# Editing a minibinder against a bacterial YARHG domain-containing protein

Target sequence: MNLVRWSYARRNTIRGYFDKFPNSTFYFRRIRNYFSLQSLDWHEEDPEVSPSDREEMQLLLNRTLGREKAYKNRRAINK

Starting minibinder, 84 residues: GKKKKKKKASKAAAKAQQREFQRQFTREEQQEFRESAQEDHQERLQEILQAARQGSPAAVAAALRELQEDMQEDQRTLELMQQQ

The predicted pose of the binder on its target:
Amino acid sequence: MNLVRWSYARRNTIRGYFDKFPNSTFYFRRIRNYFSLQSLDWHEEDPEVSPSDREEMQLLLNRTLGREKAYKNRRAINK
Amino acid sequence: GKKKKKKKASKAAAKAQQREFQRQFTREEQQEFRESAQEDHQERLQEILQAARQGSPAAVAAALRELQEDMQEDQRTLELMQQQ
Repeated sequence: MNLVRWSYARRNTIRGYFDKFPNSTFYFRRIRNYFSLQSLDWHEEDPEVSPSDREEMQLLLNRTLGREKAYKNRRAINK
Repeated sequence: GKKKKKKKASKAAAKAQQREFQRQFTREEQQEFRESAQEDHQERLQEILQAARQGSPAAVAAALRELQEDMQEDQRTLELMQQQ
């Protein structure tokens, strides 16, 4: 899937949109040096959001923001 | 309606999906969220105190209101993570 667009909703919260979920909105909160999916406004016409979809969305957003290394490093510690 | 009334089943599935997502937060992720949010709020408070020294009462009041709203939202999010 691909990140279509993003914008800041609040100081430390990003609103993201993905082509796999065209009717849904995803909210990412900054956790120190990376962004983590915090909540979602899921639309019933969109596919279900799996755990792998969550990981992919977080990877895509953090990559776009230049935080991919921080994200991957933190995920490795939390495994 | 029958089993094929997918719109009603889809609404229940939407609710279930949000609950399932919220259940996926580990205790480590909850703690990291809590600590990071606390750091953000402290940093913001210091910025507001510094602005207050520069004599903009209206700007300070607006910033404090925004900080309060941020703290309430972060607290609500943490509560949702812990209910699962």

The site on the target was rich in arginine, including Arg10, Arg11, Arg29, Arg30, Arg32, Arg54, Arg74 and Arg75. It also offered nonpolar surface at Ile31, Tyr34, Leu37, Leu40 and Trp42. The binder lay against it with three helices.

Every structure here was modeled, so each effect on binding is a prediction, not a measurement. Each round edited the incumbent, the best design so far. Edited residues belong to the binder, and the partners they touch belong to the target.

## Round 1: Ala13Lys and Ala37Leu

Ala13, in helix 1, grazed the target's Trp42, and Ala37, in helix 2, grazed Arg29. The predicted effect on binding was negative. The variant could not be placed reliably, and the two larger side chains may have crowded the interface.

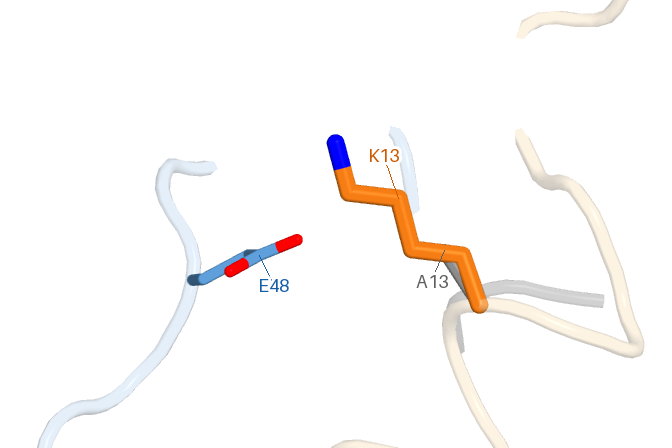
Ala13Lys near target Glu48, overlaid on the earlier pose, with the old side chain gray, the new one orange and target residues blue. Only one of the repeated predictions is pictured each time, with dashes for its possible hydrogen bonds; the description keeps to bonds found in a majority of the models.

## Round 2: Glu35Ser, Asp40Asn and Glu73Lys

In helix 2, Glu35 formed a salt bridge with Arg32, while Asp40 bridged Arg29 and Arg30 and hydrogen-bonded to Asn12. Glu73, in helix 3, rested against Arg10. The edited binder was predicted to underperform the incumbent badly. Its position was uncertain, plausibly because it had shed three negative charges and gained a positive one opposite arginines.

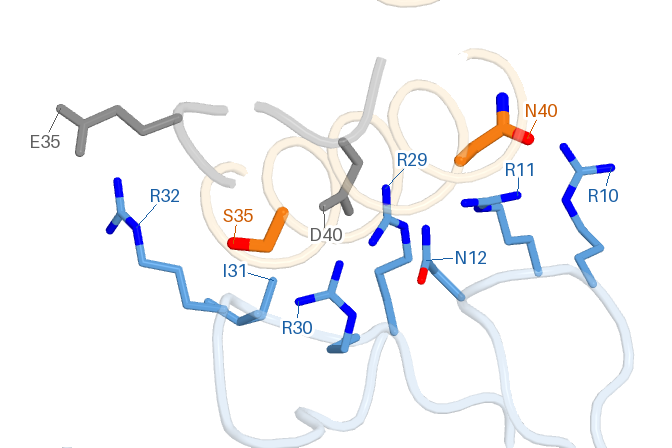
Asp40Asn and Glu35Ser, overlaid on the earlier pose, near target Asn12, Arg29, Arg30 and Arg32.

## Round 3: Glu32Ser, Glu73Asp and Asp74Glu

Glu32, in helix 2, lay against Ile31, hydrogen-bonded to Tyr34 and paired with Arg74. Glu73 touched Arg10, and its neighbor Asp74 bridged to Arg29. From what the model said, these edits likely diminished binding greatly. No dependable pose emerged. Serine lacks glutamate's reach and charge, though the altered lengths of the other two acids may also have mattered.

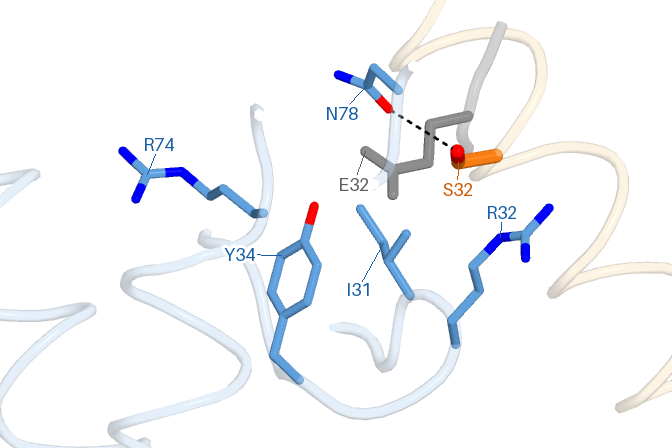
Glu32Ser with target Ile31, Tyr34, Arg74 and Asn78.

## Round 4: Arg44Gln and Asp74Lys

Arg44, in helix 2, sat against the target's like-charged Arg11, and Asp74 paired with Arg29. With these edits, predicted binding weakened sharply. The model could not settle on a placement. Putting lysine opposite Arg29 probably cost more than any relief of repulsion near Arg11 could repay.

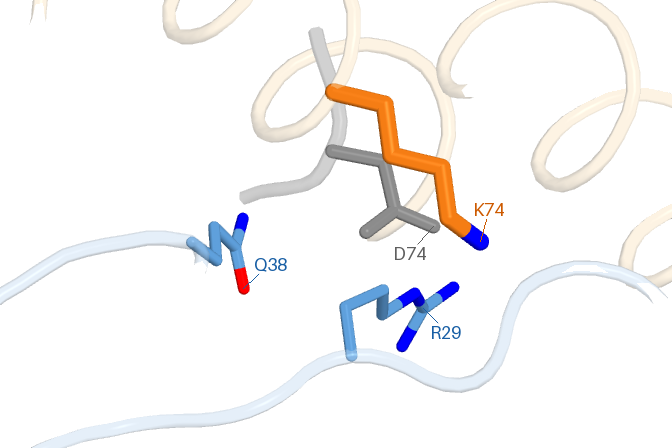
Asp74Lys with target Arg29 and Gln38.

## Round 5: Arg44Gly and Glu73Lys

Arg44 and Glu73 touched Arg11 and Arg10, respectively. The pair amounted to a predicted downgrade to binding, with no trustworthy pose. Glycine tends to destabilize helices, and lysine could have repelled Arg10.

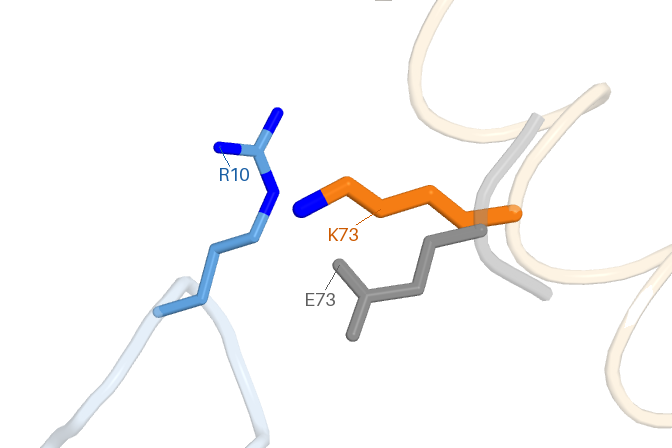
Glu73Lys with target Arg10.

## Round 6: Gln22Phe and Gln24Met

In helix 1, Gln22 had no lasting contact, and Gln24 only brushed Pro51 and Arg54. The predicted effect on binding was positive, and this variant became the incumbent.

Met24 settled against Ser50, Pro51 and Arg54, while Phe22 lightly touched Gln38 and Ser39. Elsewhere, binder Ser10 gained a hydrogen bond to Glu44, and binder Ala14 lost contact with Trp42. Methionine's flexible, nonpolar chain plausibly suited the proline ring and the arginine's hydrocarbon stem, but neither edit was tested alone.

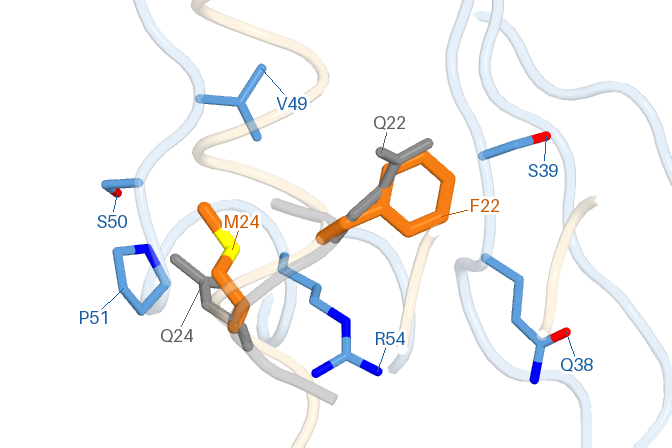
Gln24Met and Gln22Phe with target Gln38, Ser39, Ser50, Pro51 and Arg54.

## Round 7: Phe25Met and Asp70Gln

Phe25, in the loop after helix 1, lay against Gln38 and Arg54. Asp70, in helix 3, bridged to Arg10. This binder was expected to fall far short of the incumbent. Met25 held no stable contact, Gln70 only skimmed Arg10 and nearby residues, and helix 1 lost several contacts. Giving up both a ring and a salt bridge likely loosened the fit.

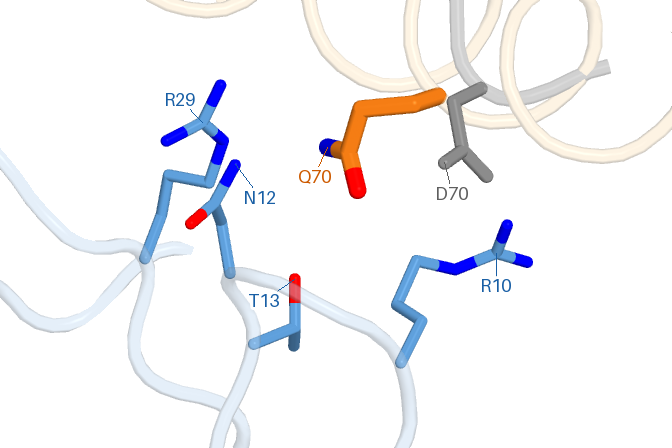
Asp70Gln with target Arg10, Asn12, Thr13 and Arg29.

## Round 8: Lys6Asn, Glu29Gln and Glu32Gln

Lys6, in the N-terminal loop, grazed Glu44. In helix 2, Glu29 bridged Arg54 and Arg75, while Glu32 paired with Arg74 and hydrogen-bonded to Tyr34 and Asn78. According to the model, the edits likely reduced binding severely. The pose was unresolved. Glutamine keeps glutamate's shape without its charge, which suggests that the salt bridges mattered.

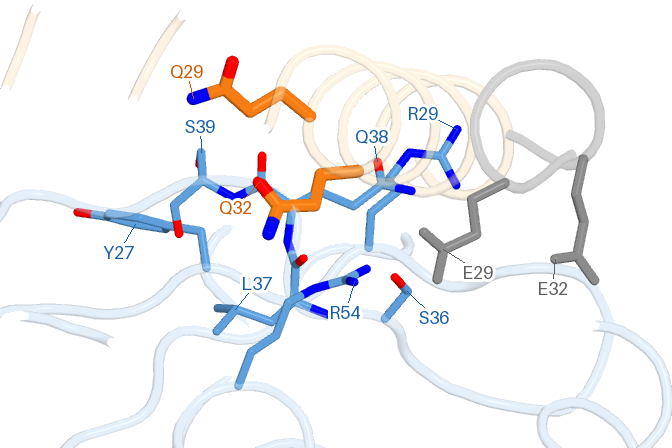
Glu32Gln and Glu29Gln, overlaid on the earlier pose, with target Arg29, Gln38 and Arg54.

## Round 9: Phe25Leu and Glu73Gly

Phe25 contacted Gln38 and Arg54, and Glu73 by now formed a salt bridge with Arg10. With this pair, modeled binding weakened greatly, leaving no reliable placement. Leucine may have been a poor substitute for a flat ring, and glycine left no side chain to meet Arg10.

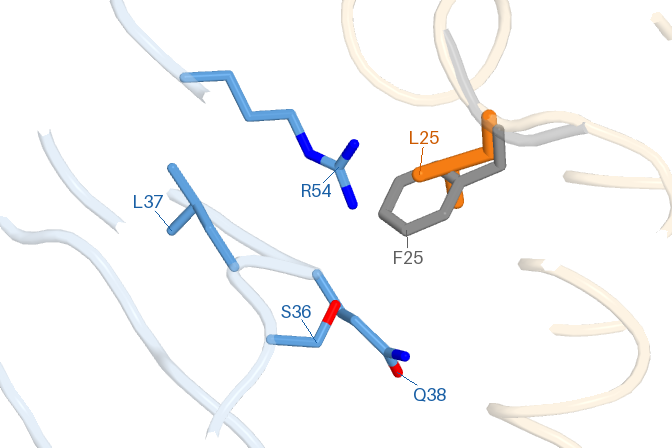
Phe25Leu with target Ser36, Leu37, Gln38 and Arg54.

## Round 10: Ser10Tyr and Phe21Gln

In helix 1, Ser10 hydrogen-bonded to Glu44, and Phe21 covered Leu37, Gln38, Ser39, Leu40 and Arg54. The edits were a major predicted downgrade to binding. Tyr10 touched Glu44 without the hydrogen bond. Gln21 bonded to Leu37's backbone but reached only the two leucines, and binder Phe25 and Glu29 lost Arg54. A polar amide seemed ill suited to this patch.

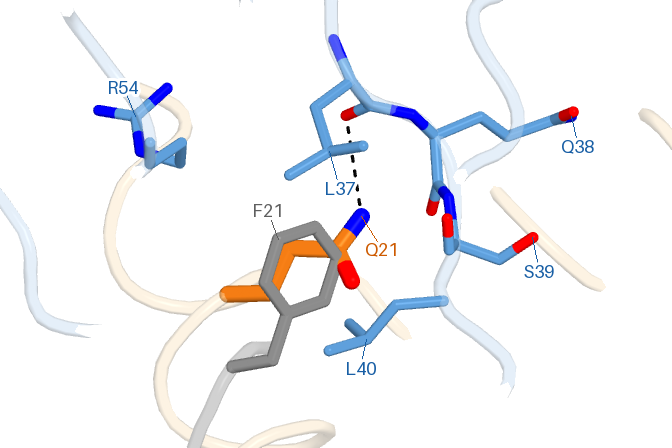
Phe21Gln with target Leu37, Gln38, Ser39, Leu40 and Arg54.

## Round 11: Asp40Glu and Asp74Tyr

Asp40 engaged Asn12, Arg29 and Arg30, and Asp74 also paired with Arg29. The computed effect on binding was strongly negative, and the binder's position became unclear. Glutamate kept the charge but may have overreached, while tyrosine replaced a charge with bulk.

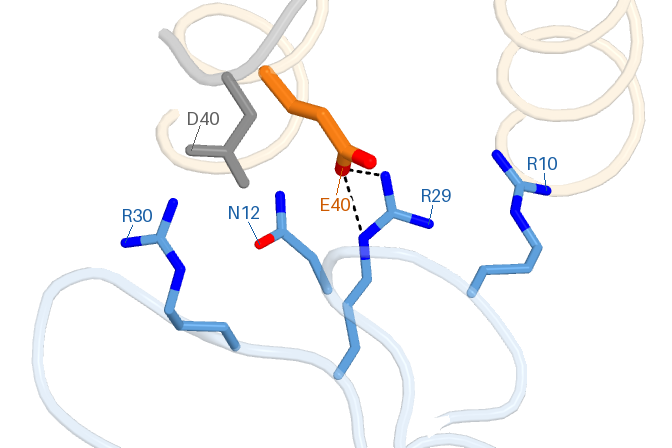
Asp40Glu with target Arg10, Asn12, Arg29 and Arg30.

## Round 12: Ala13Asn and Glu47Leu

Ala13 brushed Trp42, and Glu47, in helix 2, bridged to Arg11. The variant was predicted to underperform the incumbent. Asn13 gained a hydrogen bond to Glu44, but Leu47 found no regular partner. The new bond apparently did not repay the lost salt bridge.

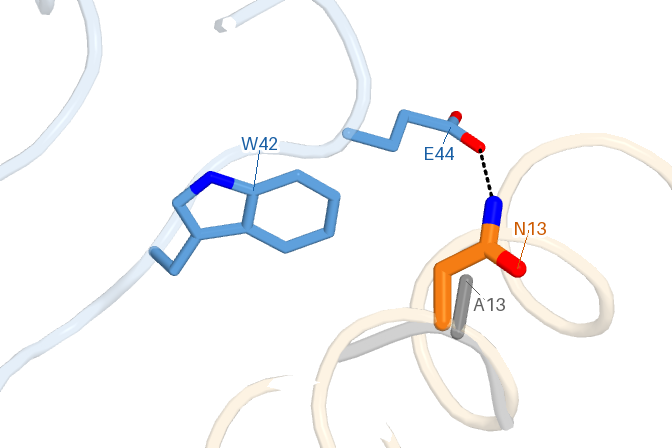
Ala13Asn with target Trp42 and Glu44.

## Round 13: Phe22Met, Thr77Asn and Met81Leu

Phe22 grazed Gln38 and Ser39, while Thr77 and Met81, in helix 3, grazed Gln38. From what the model said, the edits likely had little effect on binding, and the incumbent stayed. Met22 rested on Ser39, Asn77 and Leu81 made no lasting contact, and binder Ser10 lost its hydrogen bond. These marginal positions seemed tolerant.

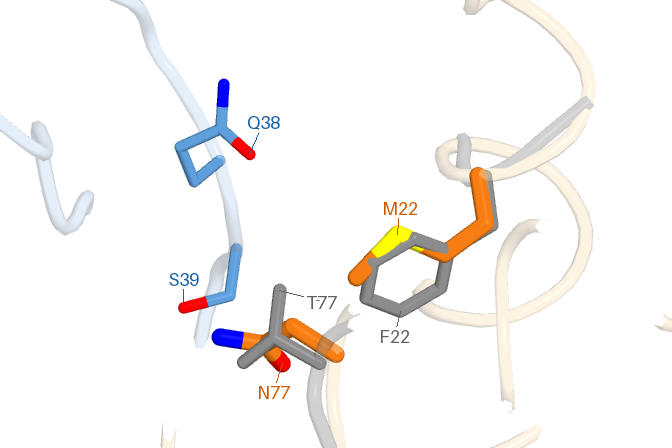
Phe22Met and Thr77Asn with target Gln38 and Ser39.

## Round 14: Lys7Ser, Glu73Ile and Thr77Asn

Lys7, in the N-terminal loop, had no regular partner. Glu73 bridged to Arg10, and Thr77 brushed Gln38. With these edits, predicted binding improved, and all three were carried forward.

Ser7 stayed free, Ile73 lay against Arg10, and Asn77 rested on Gln38. Isoleucine may have covered the arginine's stem while binder Asp70 still met its charge. Thr77Asn had also appeared in a neutral variant, and the contacts did not single out a cause.

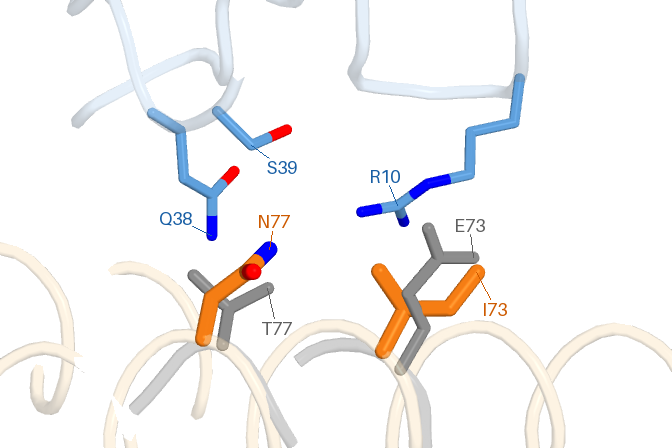
Thr77Asn and Glu73Ile with target Arg10, Gln38 and Ser39.

## Round 15: Lys4Tyr, Gln18Pro and Phe21Gln

Lys4, in the N-terminal loop, paired with Glu45. In helix 1, Gln18 grazed Leu40, and Phe21 covered the Leu37 to Leu40 stretch and Arg54. The set was a steep predicted downgrade to binding, with no convincing pose. Proline could have broken the helix, compounding the loss of a charge pair and a nonpolar anchor.

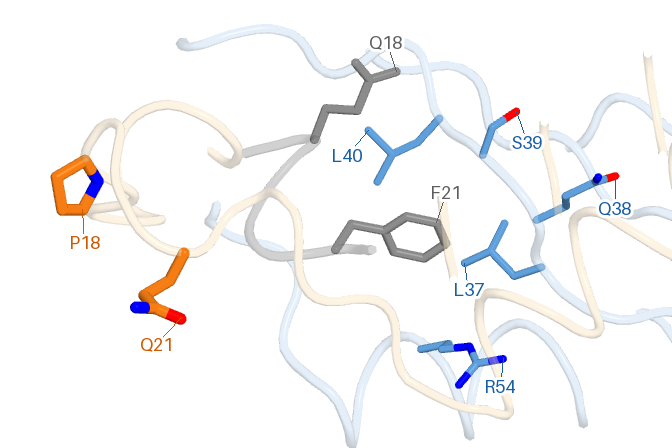
Phe21Gln and Gln18Pro, overlaid on the earlier pose, with target Leu37 to Leu40 and Arg54.

## Round 16: Lys4Arg and Phe25Gln

Lys4 bridged to Glu45, and Phe25 lay against Gln38 and Arg54. The predicted effect on binding was heavily negative. Arg4 lost Glu45 despite keeping its charge, Gln25 only skimmed Leu37 and Arg54, and binder Met24 lost Ser50. The ring may have been supporting neighboring contacts as well as its own.

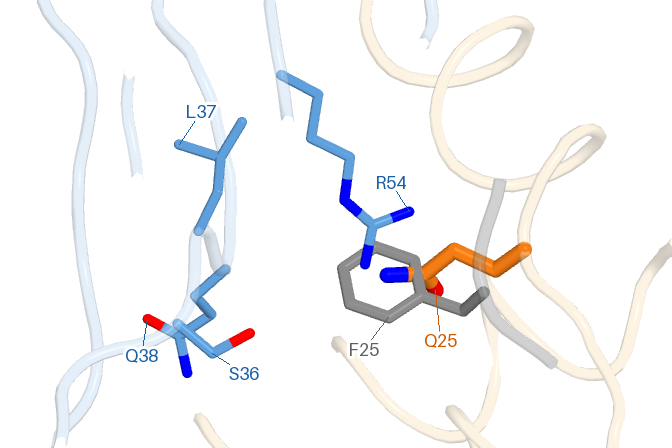
Phe25Gln with target Ser36, Leu37, Gln38 and Arg54.

## Round 17: Phe21Leu and Glu28His

Phe21 spanned Leu37 to Leu40 and Arg54, while Glu28, in helix 2, brushed Asn78. This binder was predicted to roughly match the incumbent, which was retained. Leu21 kept all of phenylalanine's partners, and His28 rested on Asn78. Binder Gln18 gained hydrogen bonds to the backbone of Gln38 and Leu40, but Glu32 lost its bridge to Arg74. Position 21 apparently needed nonpolar bulk more than aromaticity.

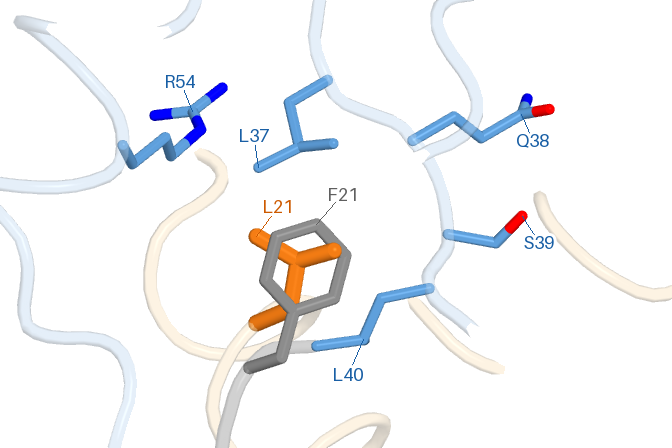
Phe21Leu with target Leu37, Gln38, Ser39, Leu40 and Arg54.

## Round 18: Gln17Leu and Phe25Tyr

Gln17, in helix 1, touched Trp42, and Phe25 touched Gln38 and Arg54. By the model's account, the edits likely diminished binding greatly. Leu17 contacted Leu40 and Trp42. Tyr25 kept Arg54 and hydrogen-bonded to Ser36 and Leu37's backbone. However, binder Phe21 traded Gln38 and Ser39 for Val49, and Met24 lost Ser50. Accommodating the hydroxyl may have shifted helix 1, though Leu17 could also have done so.

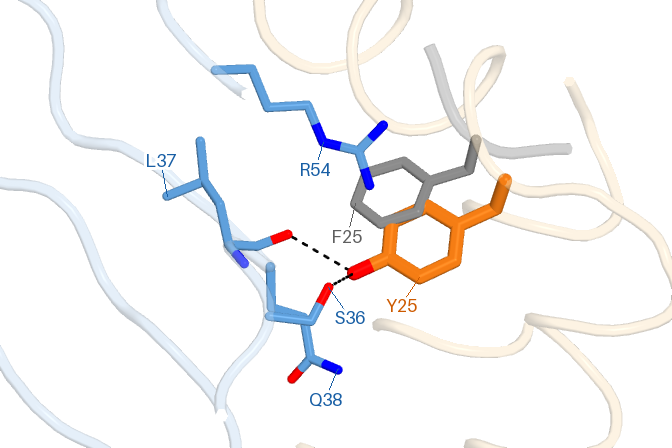
Phe25Tyr with target Ser36, Leu37, Gln38 and Arg54.

## The resulting design

The best design came from round 14 and carried Lys7Ser, Gln22Phe, Gln24Met, Glu73Ile and Thr77Asn. Its interface was modeled confidently, and its predicted binding was far better than that of the start.

Final sequence: GKKKKKSKASKAAAKAQQREFFRMFTREEQQEFRESAQEDHQERLQEILQAARQGSPAAVAAALRELQEDMQIDQRNLELMQQQ

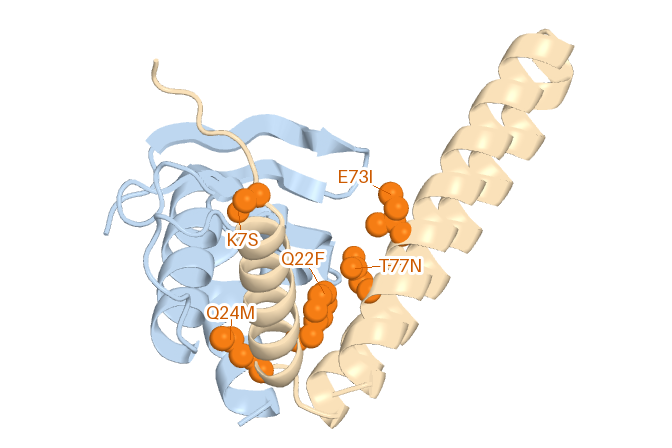
The final complex, with the target pale blue, the binder pale orange and side chains that differ from the start as orange spheres.

## What this target wants from a binder

The predictions favored acids facing the target's arginines: binder Glu29 at Arg54 and Arg75, Glu32 at Arg74, Glu35 and Glu39 at Arg32, Asp40 at Arg29 and Arg30, Glu47 at Arg11, Asp70 at Arg10, and Asp74 at Arg29. Glu39 was never varied, and all edits came in combination, so individual roles remain inferences.

They also favored a nonpolar cluster on the binder: phenylalanine or leucine at 21 over the target's Leu37 and Leu40, methionine at 24 beside Pro51, and phenylalanine at 25 against Gln38 and Arg54. Every variant that replaced Phe25 fared far worse. Binder position 22 accepted phenylalanine or methionine, 77 accepted asparagine, and 73 did well with isoleucine against Arg10.

The predictions argued against neutralizing the anchoring acids, placing lysine opposite arginines, making position 21 polar, or putting glycine or proline in the helices. New hydrogen bonds did not rescue variants that gave up established packing or salt bridges.